# Side-chain changes at a nanobody interface with HisF

The target was HisF, a subunit of imidazole glycerol phosphate synthase from *Corynebacterium glutamicum*: MGVAIRVIPCLDVDNGRVVKGVNFENLRDAGDPVELAKRYDEEGADELTFLDVTASKHGRGTMLDVVRRTADQVFIPLTVGGGVRSEEDVDQLLRAGADKVSVNTSAIARPELLSELSKRFGAQCIVLSVDARRVPEGGTPQPSGFEVTTHGGSKSAELDAIEWAKRGEELGVGEILLNSMDGDGTKNGFDLELLEKVRAAVSIPVIASGGAGKAEHFPPAVAAGANAVLAATIFHFREVTIAEVKGAIKDAGFEVRK

The starting binder was a nanobody (VHH) of 117 residues: QVQLAESGGGLVQPGGSLRLSCSASGGSGRLVLMGWYRQAPGKQRELVASIGSLLPGRTNYADSVKGRFTISRDNVEKRVYLEMNNLKPEDTAVYYCNAYEGSTQYWGQGTQVTVSS

Backbone model:
């Protein structure tokens, strides 16, 4: 008997609109993140993640409105990330109806933000998002061979990715969202070496992200230590369904929710 | 490229026991997940048991075999075993070894297990 593995679709939202095409039948409005969230809930998604990719800093109010409308209609846990910089940002998102908030760049700049958030809101609400890649040739060596990046994976933070995840746990975060920048967009599978190293360093849940392209990519990620798996475009374009991913994980012997 | 070879199948009476073995050779990487699947005539292939290499020795079993079958792994010899006890006619199937090297799945050729009086 084990803890059930969570399957989590991720939606990129720009000024309240879904920013990539979707291939769902019978949508009233394909750009509406609330409608897409309802469809994922109906399909058996265990959680949802919204990533606010809005370029304008005035877009926060639009995301808060999306969160409120989603929380009114969709009752699986909702994580919101993107541009989260302060206790006030987290407070606003949680009051709007988010269950968890994901923090990335601001925590790199000021790690004590993580402990402040955990103390105020509880560890269970705080997700540390880690964008990791292998240190490139000519880069600053890191003990694990993996470094943290910013700017969508294009800029090194010169910080060991495994040590950063470990520090996040020590500072009181409840969960790690581990994004493989080497794997992202490749559809060649999750980065299992990265997952295993992070799993060995932390005891809190780890969400695997980046590289999935088909249902059989998911069981090895769970075996490597993922407690949850996250994907975006392969779900949105119906290349694989939530049910197919859950089926593959269950067929490999792991527990899933219905 | 990983190659999987099963052995230990055969004919056995109800209530009897068999031990299946699978050896892995080739490949350049680590085997993250290994397991046994079975396929009875006219049925879909189903998991029997699986065992991870880096998780805390976690094993997983189909409900139909819990308490009767035991999976184990020999790290030195790169082998996986299935001890099958108290066999029943419904356990009759071709048993396949399965392994993941990274995200790539490999299958053995299968070994026939027949439980019949």
């Amino acid at each position: 008997m084990g803890v059930a593995i969570r399957v989590i679709p991720c939606l990129d939202v720009d000024n309240g609109r879904v920013v990539k095409g979707v291939n769902f039948e019978n949508l009233r409005d394909a750009g509406d993140p609330v409608e897409l969230a309802k469809r994922y809930d109906e399909e058996g998604a265990d959680e949802l993640t919204f990533l606010d990719v809005t370029a304008s800093k005035h877009g926060r109010g639009t995301m808060l409105d999306v969160v409120r409308r989603t929380a009114d209609q969709v009752f699986i846990p909702l994580t919101v990330g993107g541009g989260v910089r302060s206790e006030e940002d987290v407070d606003q998102l949680l009051r709007a109806g988010a269950d968890k908030v994901s923090v990335n760049t601001s925590a790199i700049a000021r790690p004590e933000l993580l402990s402040e958030l955990s103390k105020r809101f509880g560890a269970q609400c705080i997700v540390l998002s880690v964008d990791a890649r292998r240190v490139p040739e000519g880069g600053t060596p890191q003990p694990s061979g993996f470094e943290v990046t910013t700017h969508g994976g294009s800029k090194s933070a010169e910080l060991d990715a495994i040590e950063w995840a470990k520090r996040g746990e020590e500072l009181g975060v409840g969960e790690i969202l581990l994004n493989s920048m080497d794997g992202d967009g490749t559809k060649n599978g999750f980065d299992l070496e990265l997952l295993e190293k992070v799993r060995a360093a932390v005891s809190i849940p780890v969400i695997a992200s980046g590289g999935a392209g088909k249902a059989e990519h998911f069981p090895p990620a769970v075996a490597a230590g993922a407690n949850a798996v996250l994907a975006a475009t392969i779900f949105h374009f119906r290349e694989v369904t939530i049910a197919e991913v859950k089926g593959a994980i269950k067929d490999a012997g792991f527990e899933v929710r219905k | 490229q990983v190659q999987l070879a099963e052995s230990g199948g055969g004919l056995v009476q109800p209530g009897g026991s068999l031990r299946l073995s699978c050896s892995a050779s080739g490949g350049s990487g680590r085997l993250v997940l290994m397991g046994w699947y079975r396929q009875a005539p006219g049925k879909q292939r189903e998991l029997v048991a699986s065992i991870g290499s880096l998780l805390p020795g976690r094993t997983n079993y189909a409900d139909s075999v819990k308490g009767r079958f035991t999976i184990s792994r020999d790290n030195v010899e790169k082998r996986v075993y299935l001890e099958m006890n108290n066999l029943k006619p419904e356990d009759t199937a071709v048993y396949y070894c399965n392994a993941y090297e990274g995200s790539t799945q490999y299958w053995g050729q299968g070994t026939q297990v027949t439980v019949s009086s």

The site comprised helical target residues, including L192, E196, R199, much of E216 to A224, D251 and A252, together with loop residues such as N188 to D191, G253 and F254. Numbering was sequential along each chain rather than by an antibody scheme, so every residue numbered above 117 belonged to the target. All structures and binding outcomes were computed predictions, and none was measured. Each mutant was built from, and compared with, the best design so far, termed the incumbent.

## CDR2 and CDR3 against the target helices

For L54->R/Y100->H/G102->A, the model expected binding to fall sharply. In the starting binder, L54 of CDR2 lay against target E196, while in CDR3, Y100 rested on target P220 and G102 grazed L192 and P220. The mutant could not be placed reliably on the target, so the loss could not be traced to any one change.

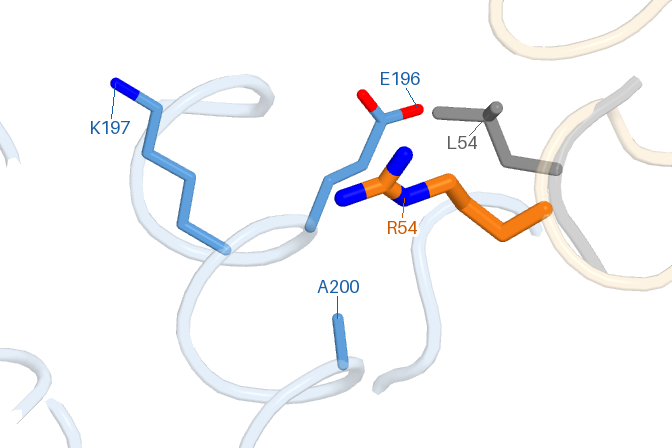
The L54->R change near target E196, K197 and A200, with the old side chain in gray, the new one in orange and target residues in blue. Here and below, any dashes link polar atoms that lie close in one sampled model; some don't hold up in repeat predictions, and the text doesn't count them.

The L54->I mutant showed better predicted binding and became the incumbent. Whereas leucine had met target E196, isoleucine settled against A224. Branching closer to the backbone may have let this hydrophobic side chain fit the small, nonpolar alanine more snugly.

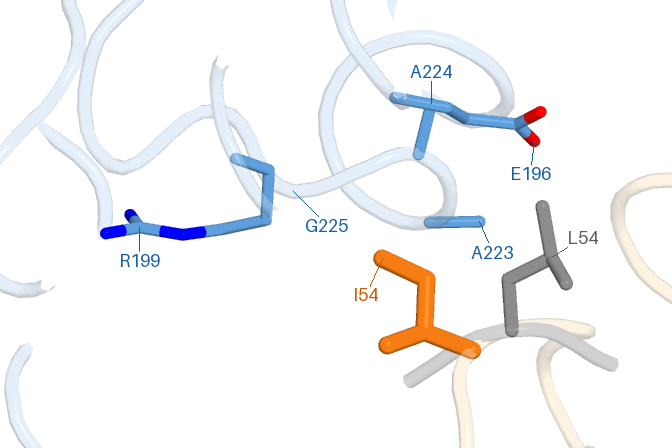
The L54->I change among target E196, R199, A223 and A224.

For G102->Q, modelled affinity stayed about level with that of the incumbent, which was retained. Like glycine, glutamine only brushed target L192 and P220, and its amide apparently found no steady partner.

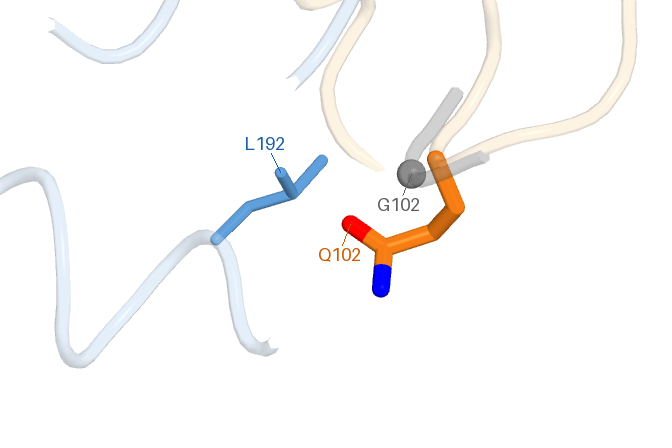
The G102->Q change beside target L192.

For L33->I/R58->G/G102->R, binding was expected to drop steeply. Binder L33, in CDR1, had contacted target A223 and F254, and R58, in CDR2, had also leaned on F254. Reshaping one side chain and removing the other could have disrupted this hydrophobic patch, while arginine at 102 introduced charge near target L192 and P220. Without a dependable bound structure, these possibilities remained unresolved.

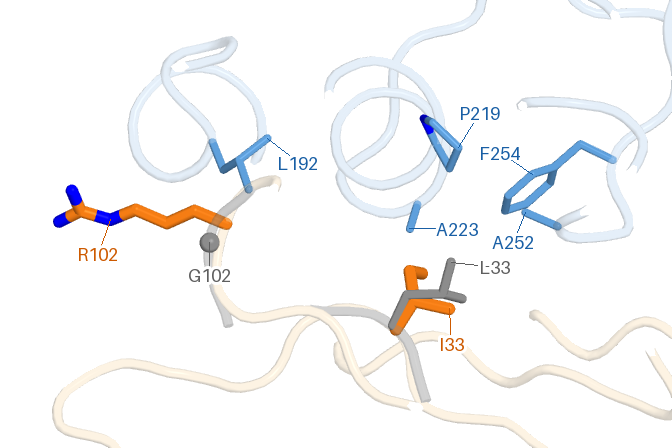
The L33->I and G102->R changes, overlaid on the earlier design's pose, with target L192, A223 and F254.

The G102->F/S103->Q mutant showed far poorer computed binding. Both original CDR3 residues were small and made only glancing contacts, S103 with the target loop at N188 to F190 and with helical residues including H217 and P220. Enlarging both may have crowded this region, although no trustworthy pose emerged to confirm it.

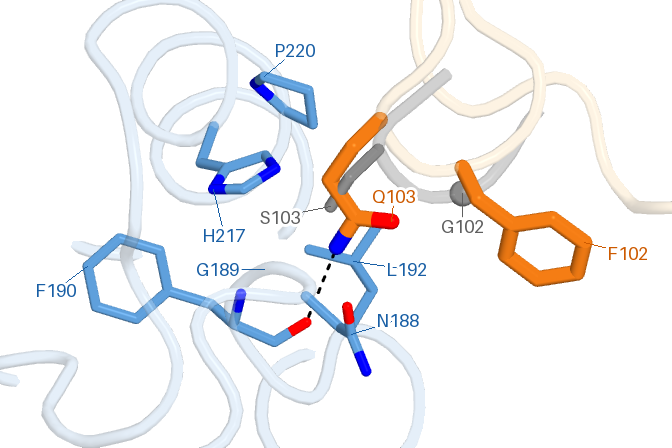
The G102->F and S103->Q changes near target N188 to F190, L192, H217 and P220.

For G52->A/Q105->K, predicted affinity rose greatly, and both changes were carried forward. In CDR2, G52 had lacked a stable contact, whereas alanine placed its methyl group against target A223. In CDR3, lysine at 105 skimmed target E216 as glutamine had, and binder Y100 gained a contact with target P219. Filling a small gap and placing positive charge near a glutamate were both plausible benefits, but neither change was tested alone.

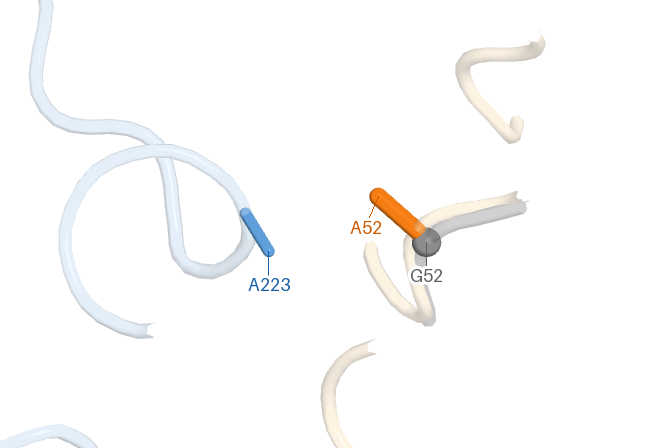
The G52->A change beside target A223.

When G102->Q was repeated in this new background, the model expected binding to hold, and the change was not kept. Glutamine again made only slight contact with target L192 and P220. Binder Y100 lost its contact with target P219 at no evident cost, suggesting that this contact alone did not account for the preceding gain.

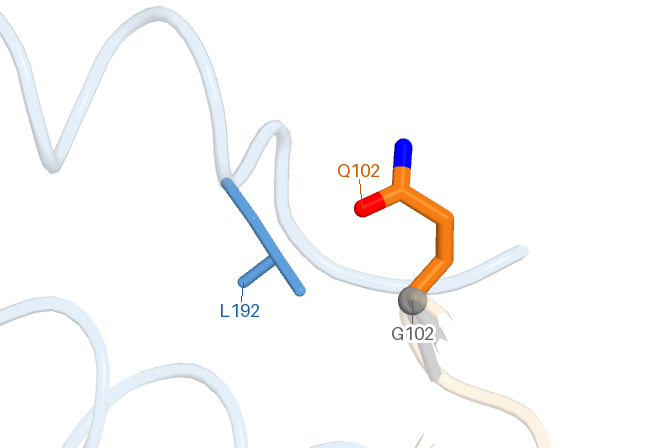
The G102->Q change with target L192.

## CDR2, CDR1 and the surface around target E196

The S50->Y/I54->R/S103->K mutant showed much poorer predicted binding. In the incumbent, S50 had hydrogen-bonded to the backbone of target A252, I54 had contacted A224, and S103 had rested on H217. All three replacements were larger and two were charged, so crowding or buried charge seemed likely, but the model found no convincing complex.

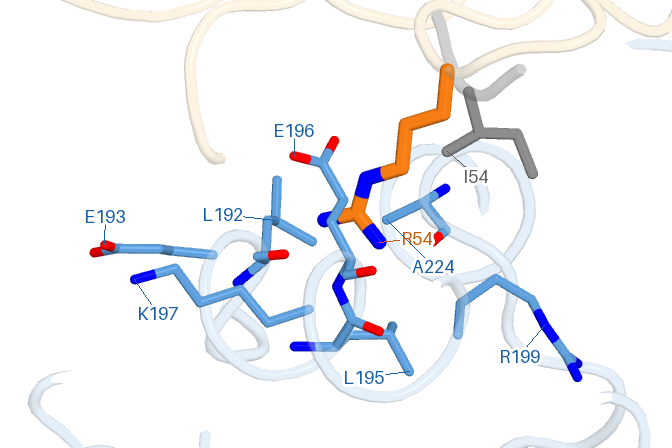
The I54->R change, overlaid on the earlier design's pose, near target L192, E196, R199 and A224.

For G57->Q, computed affinity stayed level, leaving the incumbent in place. Neither residue at this CDR2 position engaged the target consistently. Binder V32 gained a contact with target A224, and I54 with target E196, but these brought no clear advantage.

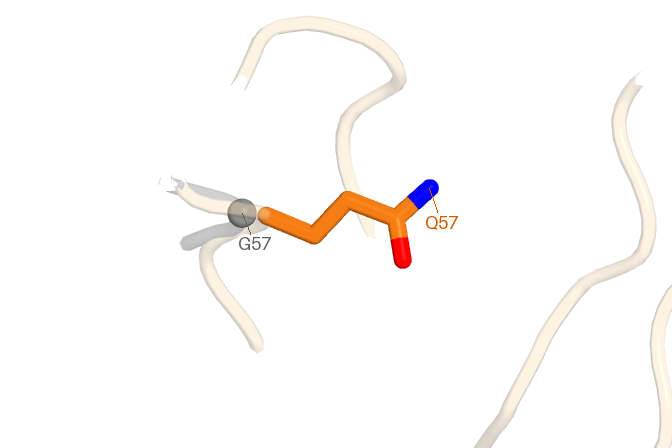
The G57->Q change, with no target residue close enough to be drawn.

For R30->Y, binding was likewise expected to hold, and arginine was retained. This CDR1 residue exchanged a salt bridge with target E196 for a hydrogen bond and packing against the same glutamate. Binder V32 also gained contacts with target A223 and A224, and I54 with E196. Together these interactions may have offset the lost charge pair.

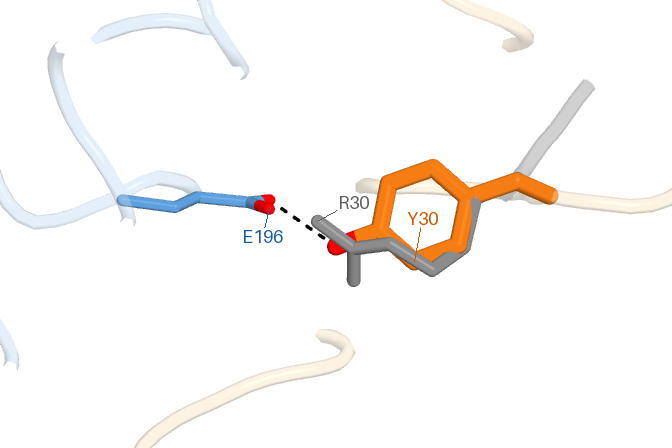
The R30->Y change beside target E196.

## CDR3 and the target loop at G189 and F190

The G57->Q/E101->D/G102->Q mutant showed better predicted binding and replaced the incumbent. Q57 remained clear of the target, while D101 lightly touched target L192 and P220, where glutamate had made no lasting contact. Q102 now hydrogen-bonded to the backbone of target G189 and F190 and packed against both, as well as L192. Binder S103 traded its packing against target H217 for a hydrogen bond through its own backbone, and I54 gained contact with target E196.

Because G57->Q and G102->Q had each been neutral alone, the shorter aspartate may have shifted CDR3 so that the glutamine could reach the target loop. E101->D was never isolated, however, and the gain could be assigned only to the combination.

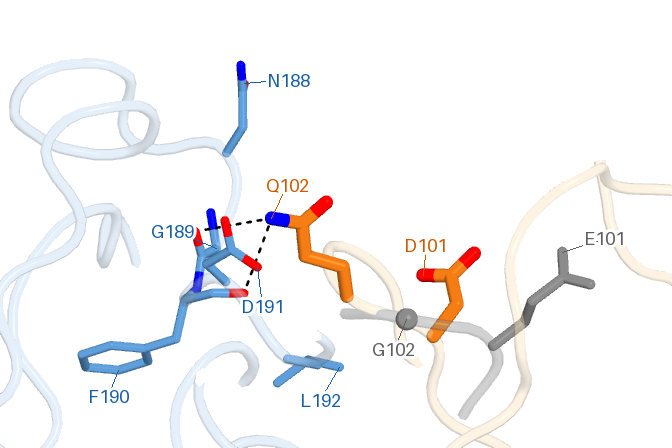
The E101->D and G102->Q changes beside target N188 to L192.

## CDR1 and its neighbours across the interface

For L33->R, modelled affinity fell far below that of the incumbent. Leucine had nestled among target P219, A223 and F254, and the mutant yielded no reliable bound arrangement. As the sole change, it accounted for the loss, probably because a long, charged side chain was ill suited to this nonpolar patch.

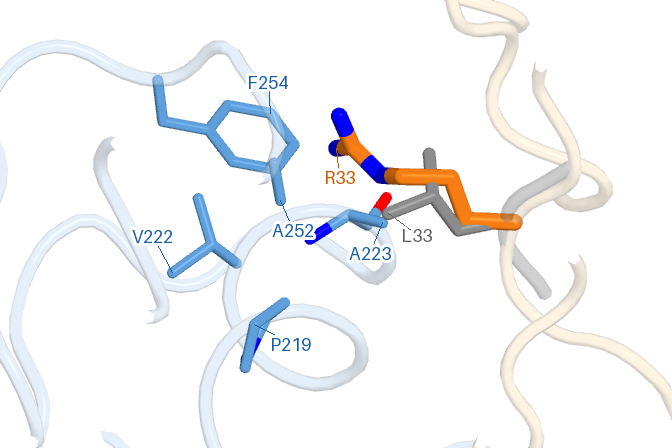
The L33->R change, overlaid on the earlier design's pose, among target P219, V222, A223, A252 and F254.

For V32->T/I54->F/K105->D, the model expected binding to fall heavily. Binder V32, in CDR1, had contacted target L192 and P220, and I54 had lain against E196 and R199. K105 had packed against target E216 and hydrogen-bonded to it through the binder backbone. Threonine added polarity at a hydrophobic contact, phenylalanine added bulk, and aspartate put negative charge near a glutamate. Any of these might have contributed, but the pose was too uncertain to distinguish them.

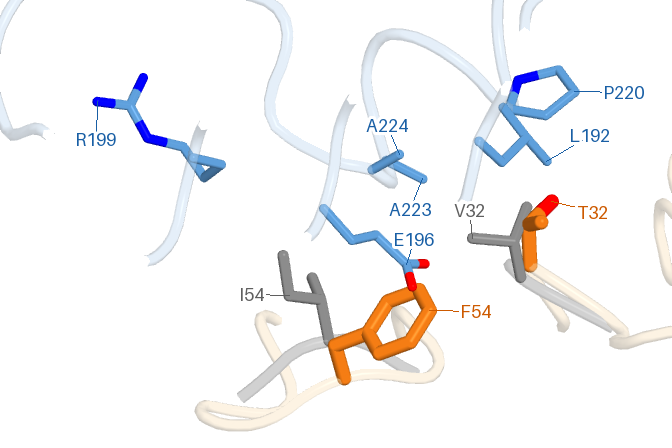
The V32->T and I54->F changes, overlaid on the earlier design's pose, with target L192, E196, R199 and P220.

The V32->I/S50->G mutant showed poorer predicted binding. Isoleucine kept valine's contacts with target L192 and P220 and extended to E196, A223 and A224. Glycine, however, lost the serine's hydrogen bond to target A252, and binder Q102 no longer packed against target F190. Either these losses outweighed the broader contact, or isoleucine itself fitted too tightly.

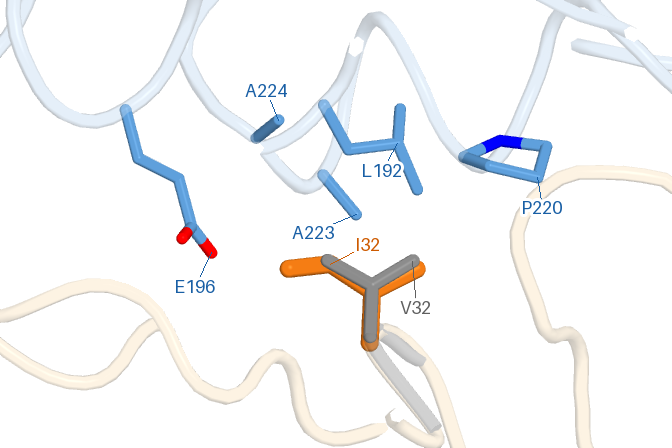
The V32->I change among target L192, E196, P220, A223 and A224.

For R30->I/Q102->G, computed affinity dropped markedly. The changes removed the side chains that had formed the salt bridge to target E196 and engaged G189, F190 and L192, and no credible complex was obtained. Earlier designs had tolerated tyrosine at 30 and glycine at 102. Isoleucine, though, offered no side-chain hydrogen bond to the glutamate, and glycine now sat beside binder D101, so either change could have mattered.

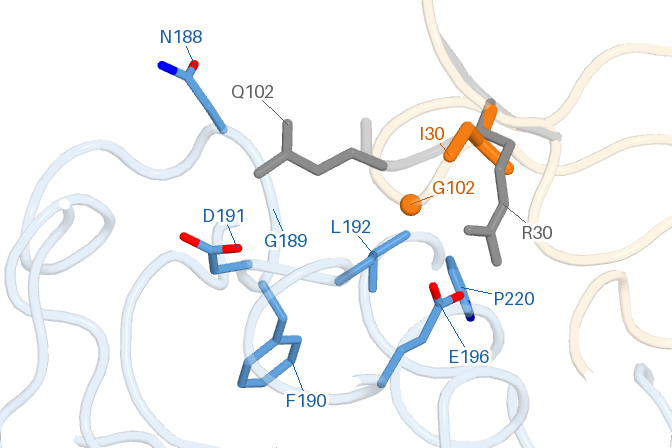
The R30->I and Q102->G changes, overlaid on the earlier design's pose, with target G189, F190, L192 and E196.

## The interface as a whole

The best design carried G52->A/L54->I/G57->Q/E101->D/G102->Q/Q105->K and was predicted to bind far better than the starting nanobody, through a confidently modelled interface.

Its sequence was: QVQLAESGGGLVQPGGSLRLSCSASGGSGRLVLMGWYRQAPGKQRELVASIASILPQRTNYADSVKGRFTISRDNVEKRVYLEMNNLKPEDTAVYYCNAYDQSTKYWGQGTQVTVSS

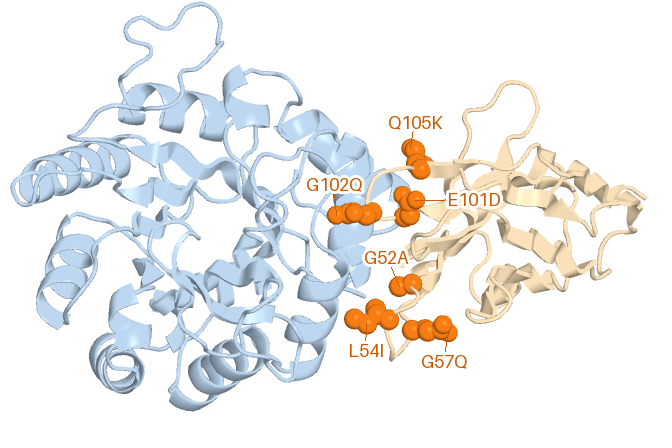
The whole final complex, with the target in pale blue, the binder in pale orange and side chains that differ from the start as orange spheres.

The predictions favored a hydrophobic centre built from side chains of modest size. Binder L33, against target P219, A223 and F254, and I54, which ended beside E196 and R199, had the support of single changes. V32 on target L192 and P220, A52 on A223, and the larger Y100 on P219 and P220 completed this surface, with R58 and framework N60 covering target F254 and G253.

Around that centre, the predictions favored polar partners: arginine or tyrosine at 30 for target E196, framework Y37 and CDR2 S50 for the backbone of target D251 and A252, a small S103 at H217, and K105 at E216. Glutamine at 102 engaged the target loop only in the company of D101 and Q57. The clearest thing to avoid was arginine at 33. On the weaker evidence of combined changes, the predictions also disfavored larger residues at 50 and 103, arginine or phenylalanine at 54 and 102, an acid at 105, and the removal of hydrogen-bonding side chains at 30, 50 and 102.